A binder for the symmetrical bis(5'-nucleosyl)-tetraphosphatase of Clostridia faced a mixed chemical problem. The site combined charged side chains, which are costly to remove from water without a partner, with aromatic rings and polar loops.

The target sequence was: MLSYEDLKKEMKQRLTPYRYTHTLGVVDTAEQLAKAYGGDIDKARTAALLHDCAKTMGTEELLSKARENDVKIDEVSYHQKELLHGPVGRIIARDKLGIEDSEILDAIEFHTTGRVGMTKLEKIIYIADYIEPSRNYPGVEELRNLAFQDLDKALLQSLNNTIQFVIKKNGFIHLNSIKARNDLLKNTYTNQ

The starting design, a 63-residue helical minibinder, was: MTEEELEKEFKKAFDDYKNGKISFDEFLKFIRNSDDKDFLIYYFAKNYPDGQEDYFALIIFFR

Backbone model:
Amino acid sequence: MLSYEDLKKEMKQRLTPYRYTHTLGVVDTAEQLAKAYGGDIDKARTAALLHDCAKTMGTEELLSKARENDVKIDEVSYHQKELLHGPVGRIIARDKLGIEDSEILDAIEFHTTGRVGMTKLEKIIYIADYIEPSRNYPGVEELRNLAFQDLDKALLQSLNNTIQFVIKKNGFIHLNSIKARNDLLKNTYTNQ
Amino acid sequence: MTEEELEKEFKKAFDDYKNGKISFDEFLKFIRNSDDKDFLIYYFAKNYPDGQEDYFALIIFFR
């Protein structure tokens, strides 16, 4: 089984320098969130390190890899093939990087869209990708503060913002993101 | 393609987008088809502080 340091060397070779710097930011943020919420820090490190492992694959390569592994390519993913780096990243992490832990693999797969019933690890990786230190879009500091106070509210705000911007730019909304958003909203009602 | 060449192409594509010569979707296709999307997104974040709403859109579409 590859050590964390061996996996880190692999990601440095696979990713562009800019994506690798982002990835290290996600690792640092995911560790801090895992500490704050009593999560598994080692799983958070590993899932964060590997979350973009398919990111440098071109769209034809992503499609080919998805088809070889019976990954369903939903209608939204046909129109926005970048989303495939989630499920194809799961395959790469399992088959080439030796990851057997399904929690880590699920966090890689669903980091692009979310899903109904996100685990704590999946929530941590999703939000860490948006708030890691290199992000400087308007409102990111408020989202960072919220993420450390209430993980579910930060996820809800991030999903709302993403859906609103996809609509604003006339893009395709992935159904998993809508379902994840409604699932988190339901949790907010039960906690009021 | 060198980073300097990518910078020049980005400046042109972004200027065309901001001036209405190309749509946001056409600008996304420019980024998608570039030799180094990650460099362009980094370059945009660092050098275009007034374009931060468009930067967030790039994060959404290319994460």

All structures and binding effects described here were predicted by computation, not measured in a laboratory. Each variant was made from the best design so far, called the parent, and compared with it.

The replacements Y55N and A57D made the binder's predicted binding far worse. In its fourth helix, Tyr55 had rested against target Asn136 and Tyr137, whereas Asn55 hydrogen-bonded to the Asn136 backbone. Asp57 lay against target Phe165 and formed a salt bridge with target Lys169, while binder Asp54 lost its own. Placing a carboxylate against a nonpolar ring may have been costly, although neither replacement was tested alone.

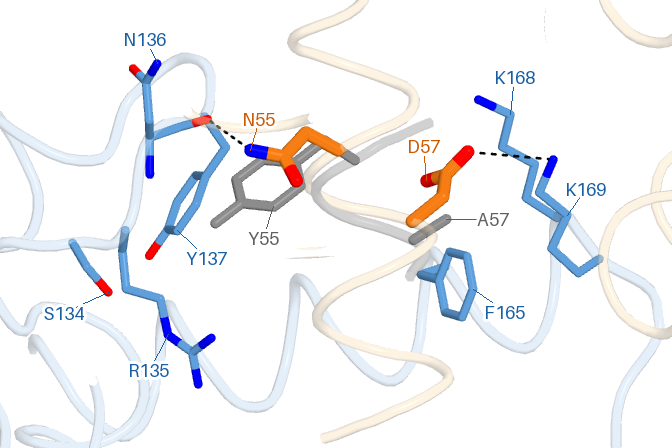
A57D and Y55N beside target Asn136, Tyr137, Phe165 and Lys169, with old side chains gray, new ones orange and target residues blue. The close-ups each come from a single predicted structure, whose polar contacts are dashed; a bond that most other predictions lack is treated as absent in the text.

Following A57G and I60V, the binder was predicted to bind more strongly. Gly57 only grazed target Phe165, and Val60 kept the isoleucine's contact with target Thr162 while leaving Phe165. Binder Phe24 and Phe61 now reached that ring, suggesting that smaller side chains let their aromatic neighbors settle against it. This variant became the parent.

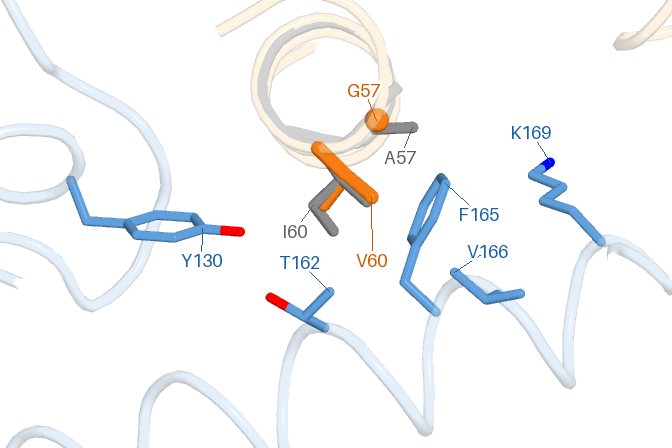
I60V and A57G near target Thr162, Phe165 and Lys169.

With Q52S and Y55T, the complex was expected to form about as readily. Both shorter side chains merely brushed the target loop from Asn136 to Pro138. Binder Ile59 gained contact with target Tyr137, and the Asp54 salt bridge returned, perhaps compensating. The parent was retained.

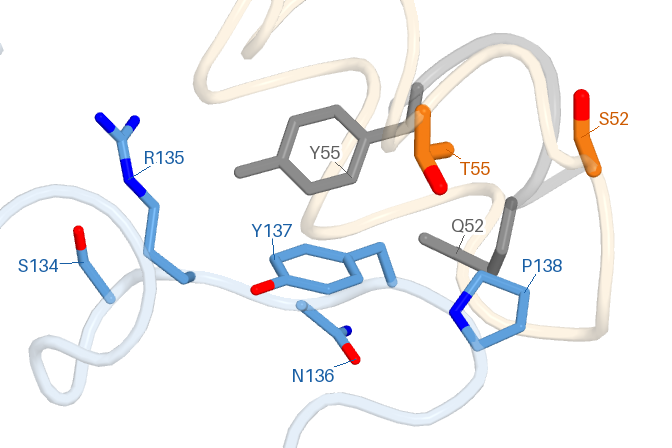
Y55T and Q52S beside target Asn136, Tyr137 and Pro138.

Consider A45M with G57L, which worsened predicted binding. In the third helix, Met45 leaned on target Asn136 where alanine had made a backbone hydrogen bond. Leu57 covered target Phe165 and Lys169, while binder Phe24 and Phe61 lost Phe165, consistent with crowding at position 57. Neither replacement was kept.

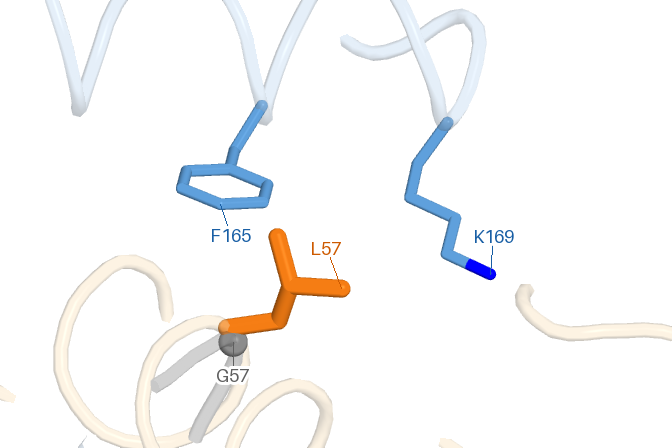
G57L beside target Phe165 and Lys169.

The pair A45R and F62L made the design bind better in the prediction. Arg45 reached target Ser134 and Asn136, hydrogen-bonding to the Ser134 backbone, a natural partner for a donor such as arginine. Leu62 gave up the phenylalanine's contact with target Glu82 and its backbone bond to target Arg19, but kept the one to target Lys55. Either replacement could have supplied the gain, and both were carried forward.

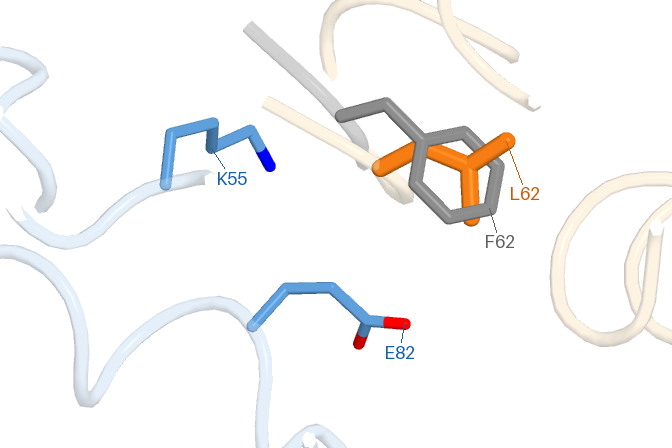
F62L near target Lys55 and Glu82.

After K29N and Q52K, modelled binding was stronger. Position 29, in the binder's second helix, had no persistent target contact before or after, and Lys52 lay against target Asn136 and Pro138 just as glutamine had. The contacts did not explain the improvement. This variant became the parent.

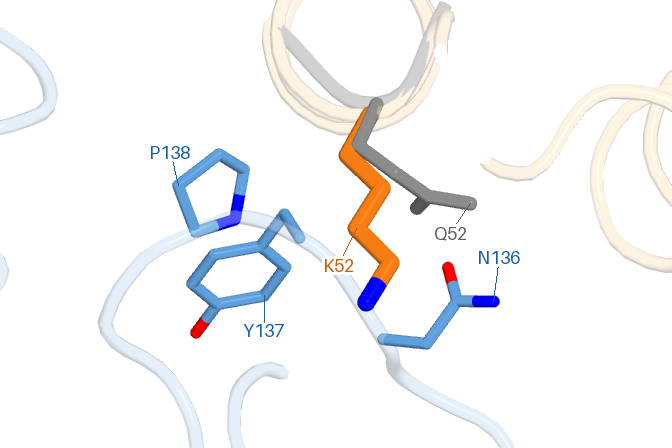
Q52K beside target Asn136, Tyr137 and Pro138.

When the binder underwent Y55Q and I59H, its complex was predicted to form less readily. Gln55 scarcely reached target Asn136, and His59 hydrogen-bonded to target Arg135, but neither retained contact with target Tyr137. Binder Arg63 also lost its hold on target Tyr130. Polar groups seemed a poor exchange for covering these rings, and the parent stood.

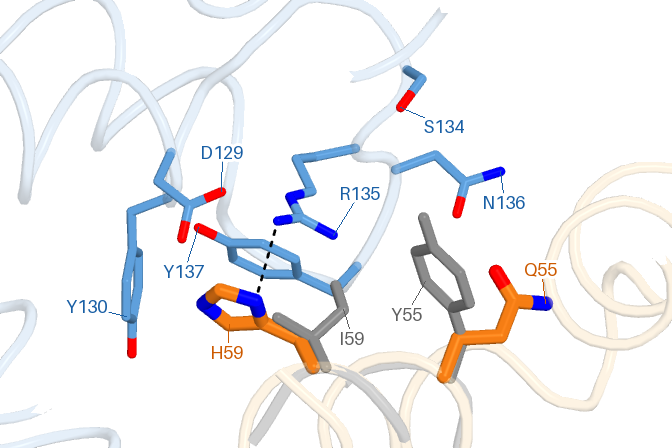
I59H and Y55Q among target Tyr130, Arg135, Asn136 and Tyr137.

Next came Y55Q with F56M, which worsened computed binding and was set aside. Binder Phe56 had nestled among target Tyr130, Tyr137, Asn161 and Phe165, whereas methionine reached only Tyr137 and Phe165. A flexible chain probably filled this aromatic recess less well than a ring, although Gln55 again lost packing and binder Glu53 lost its salt bridge to target Lys168.

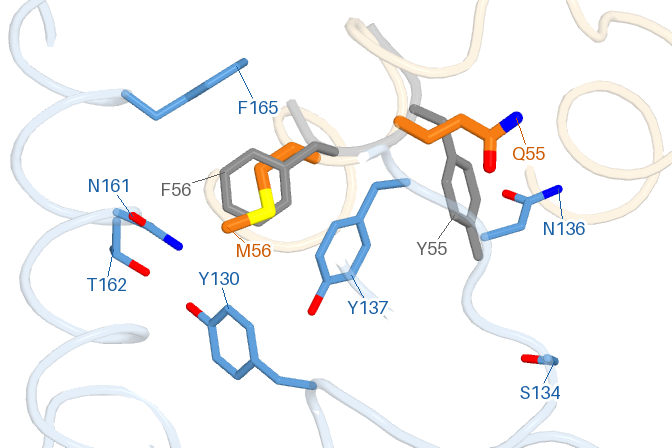
F56M and Y55Q among target Tyr130, Tyr137, Asn161 and Phe165.

Together, K52N and E53R made predicted binding far worse. Asn52 stayed against target Pro138 and hydrogen-bonded to the target's Asn136 backbone. Arg53, however, lost the glutamate's salt bridge to target Lys168 and most of its contact with target Phe165. Charge reversal near a lysine was the likelier cause, and the pair was discarded.

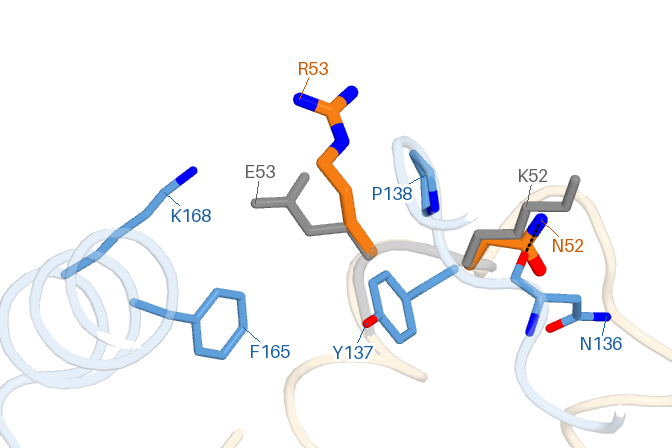
K52N and E53R near target Asn136, Pro138, Phe165 and Lys168.

Following R45T and V60L, the binder was expected to bind more weakly. Thr45 lost the arginine's hydrogen bond to target Ser134, while Leu60 extended beyond target Thr162 to Phe165 and Val166. The added packing may have failed to repay the lost loop contact, or may itself have caused crowding. The parent was unchanged.

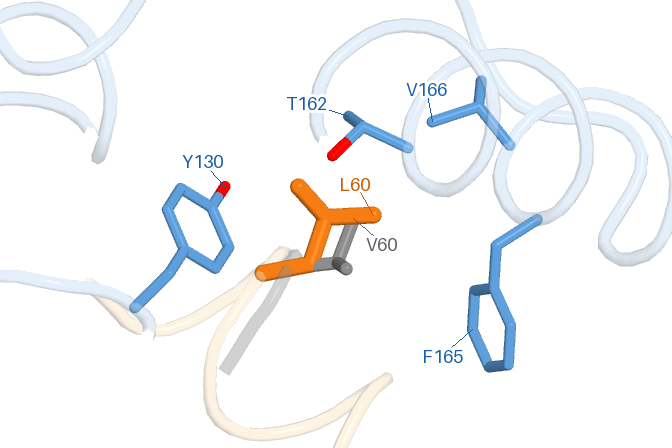
V60L beside target Thr162, Phe165 and Val166.

With D54V and Y55Q, the modelled complex formed about as readily, and the parent was kept. Binder Asp54 had only grazed target Lys169, and neither new side chain held a lasting contact. Binder Val60 regained a backbone hydrogen bond to target Gln80. The packing of binder Tyr55 thus appeared dispensable, which cast suspicion on I59H and F56M in the earlier pairs.

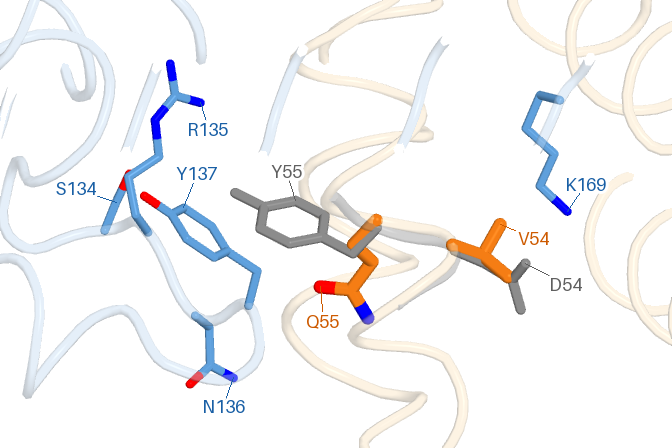
Y55Q and D54V with target Asn136, Tyr137 and Lys169.

Consider R32E with Y42F, which greatly worsened predicted binding. Phe42 still rested on target Tyr18, as tyrosine had. In the second helix, Glu32 replaced a salt bridge to target Glu82 with a close approach of negative charges. Repulsion was a plausible cause, even though binder Lys37 took over the bridge, but the missing hydroxyl could also have mattered. Both replacements were dropped.

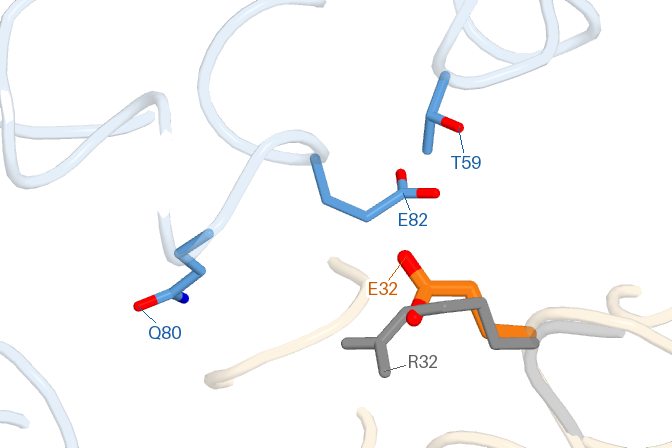
R32E near target Thr59, Gln80 and Glu82.

The replacements V60I and F61K made computed binding far worse and were rejected. Binder Phe61 had lain against target Phe165, Val166 and Lys169, but the variant could not be placed reliably, so its contacts were unknown. Because Ile60 had been accommodated in the starting design, the likelier fault was a positive charge on a largely nonpolar patch bordered by lysine.

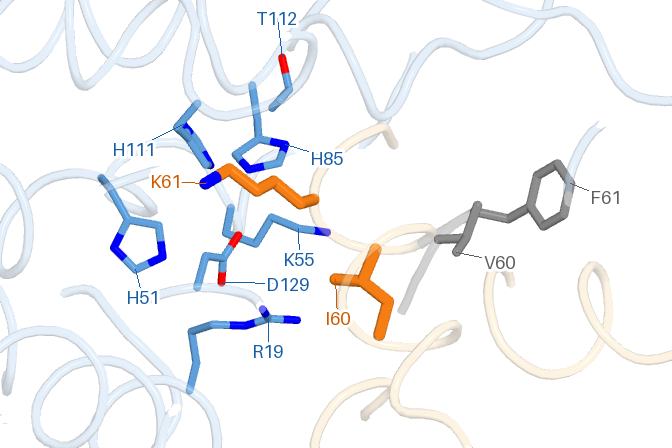
F61K and V60I, with the variant laid onto the earlier design's pose, shown with target Arg19, Lys55, His85 and Asp129.

After F24D and R63I, the binder was predicted to bind far more weakly, again with no trustworthy placement. Its terminal Arg63 had formed a salt bridge with target Asp129 and hydrogen bonds to target Tyr130 and the His111 backbone, none of which an isoleucine side chain could supply. Removing binder Phe24 from target Lys169 may have added to the loss. The parent remained.

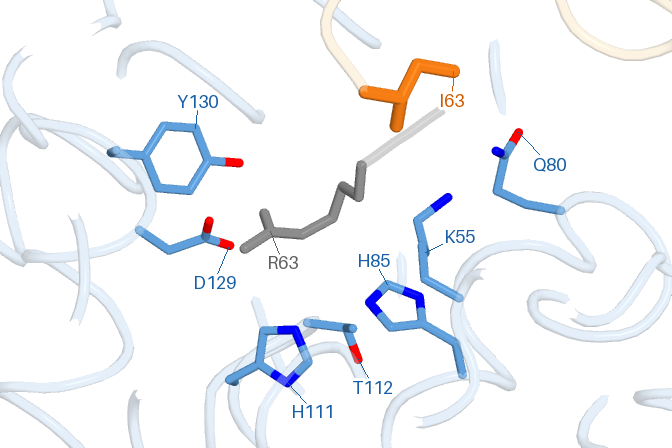
R63I, with the variant laid onto the earlier design's pose, shown with target His111, Asp129 and Tyr130.

When the binder underwent R45L and F61W, the complex was expected to form much less readily. The binder shifted, and Trp61 met target His22 and Arg135 instead of the Phe165 patch, while Leu45 lost the hydrogen bond to target Ser134. The larger ring may not have fitted the original site. Neither replacement was adopted.

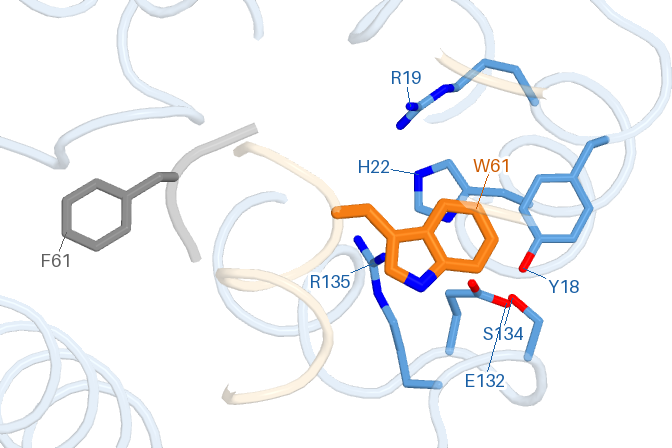
F61W, with the old binder laid onto the new pose, near target His22 and Arg135.

Take L62Y with R63Q, which weakened modelled binding and was not kept. Tyr62 added packing against target Lys55 and Glu82. Gln63 hydrogen-bonded to the backbone of target Thr112 but lost target Asp129 and Tyr130, suggesting that a shorter, neutral donor could not stand in for arginine.

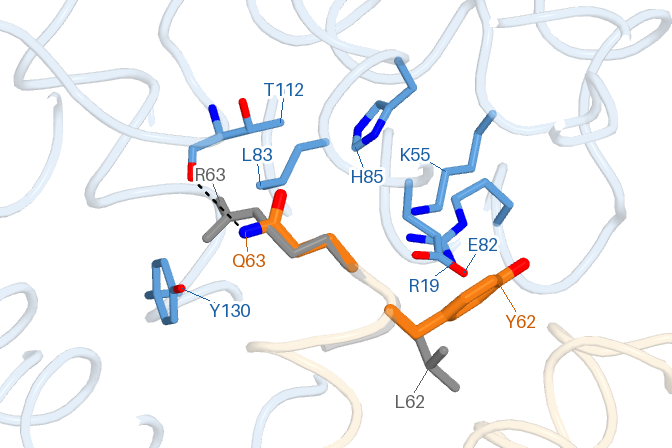
R63Q and L62Y among target Lys55, Glu82, Thr112 and Tyr130.

The pair Y42F and D54Y made predicted binding worse, leaving the parent in place. Phe42 kept its contact with target Tyr18, and Tyr54 found no stable partner. The salt bridge from binder Glu53 to target Lys168 disappeared, a possible indirect cause that could not be assigned to either replacement.

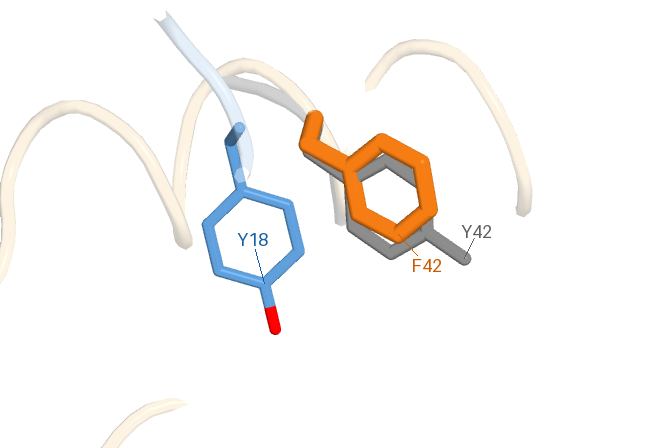
Y42F beside target Tyr18.

Following D36T and F61Y, computed binding was far weaker, and the variant was discarded. Asp36, in a binder loop, had only skimmed target Thr16 and Tyr18, and threonine held neither. Tyr61 kept target Phe165 and Lys169 but lost Val166 and the backbone hydrogen bond to target Gln80. The added hydroxyl may have fitted poorly, although an effect from the loop remained possible.

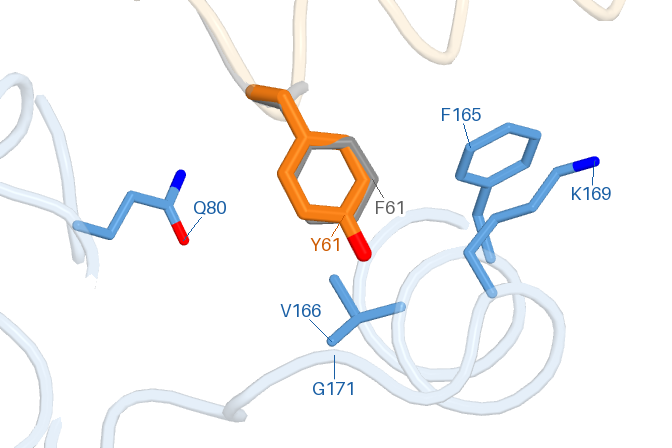
F61Y among target Gln80, Phe165, Val166 and Lys169.

The best design carried K29N, A45R, Q52K, A57G, I60V and F62L. It was predicted to bind far better than the start, with a confidently modelled interface.

Its sequence was: MTEEELEKEFKKAFDDYKNGKISFDEFLNFIRNSDDKDFLIYYFRKNYPDGKEDYFGLIVFLR

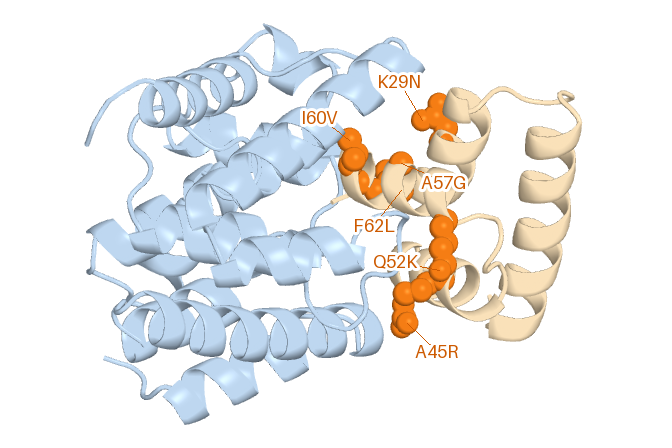
The whole final complex, with the target pale blue, the binder pale orange and side chains that differ from the start as orange spheres.

The predictions favored an interface carried by the binder's fourth helix and terminus, although paired replacements left individual contributions inferred. On the nonpolar side, they favored binder Phe56 and Ile59 against target Tyr130 and Tyr137, and binder Phe61 against target Phe165 and Val166, with small residues at binder positions 57 and 60. Among charged groups, they favored binder Arg63, Glu53 and Arg32 opposite target Asp129, Lys168 and Glu82, respectively, and binder Arg45 reaching the target's Ser134 backbone. The third helix also set Asp38 against target Arg19, and Phe39 and Tyr42 against target Tyr18, though Asp38 and Phe39 were never varied.

Binder positions 54 and 55 appeared more tolerant. The predictions disfavored reversing paired charges, replacing Arg63, adding bulk at position 57, and exchanging Phe61 for a charged, hydroxylated or larger side chain.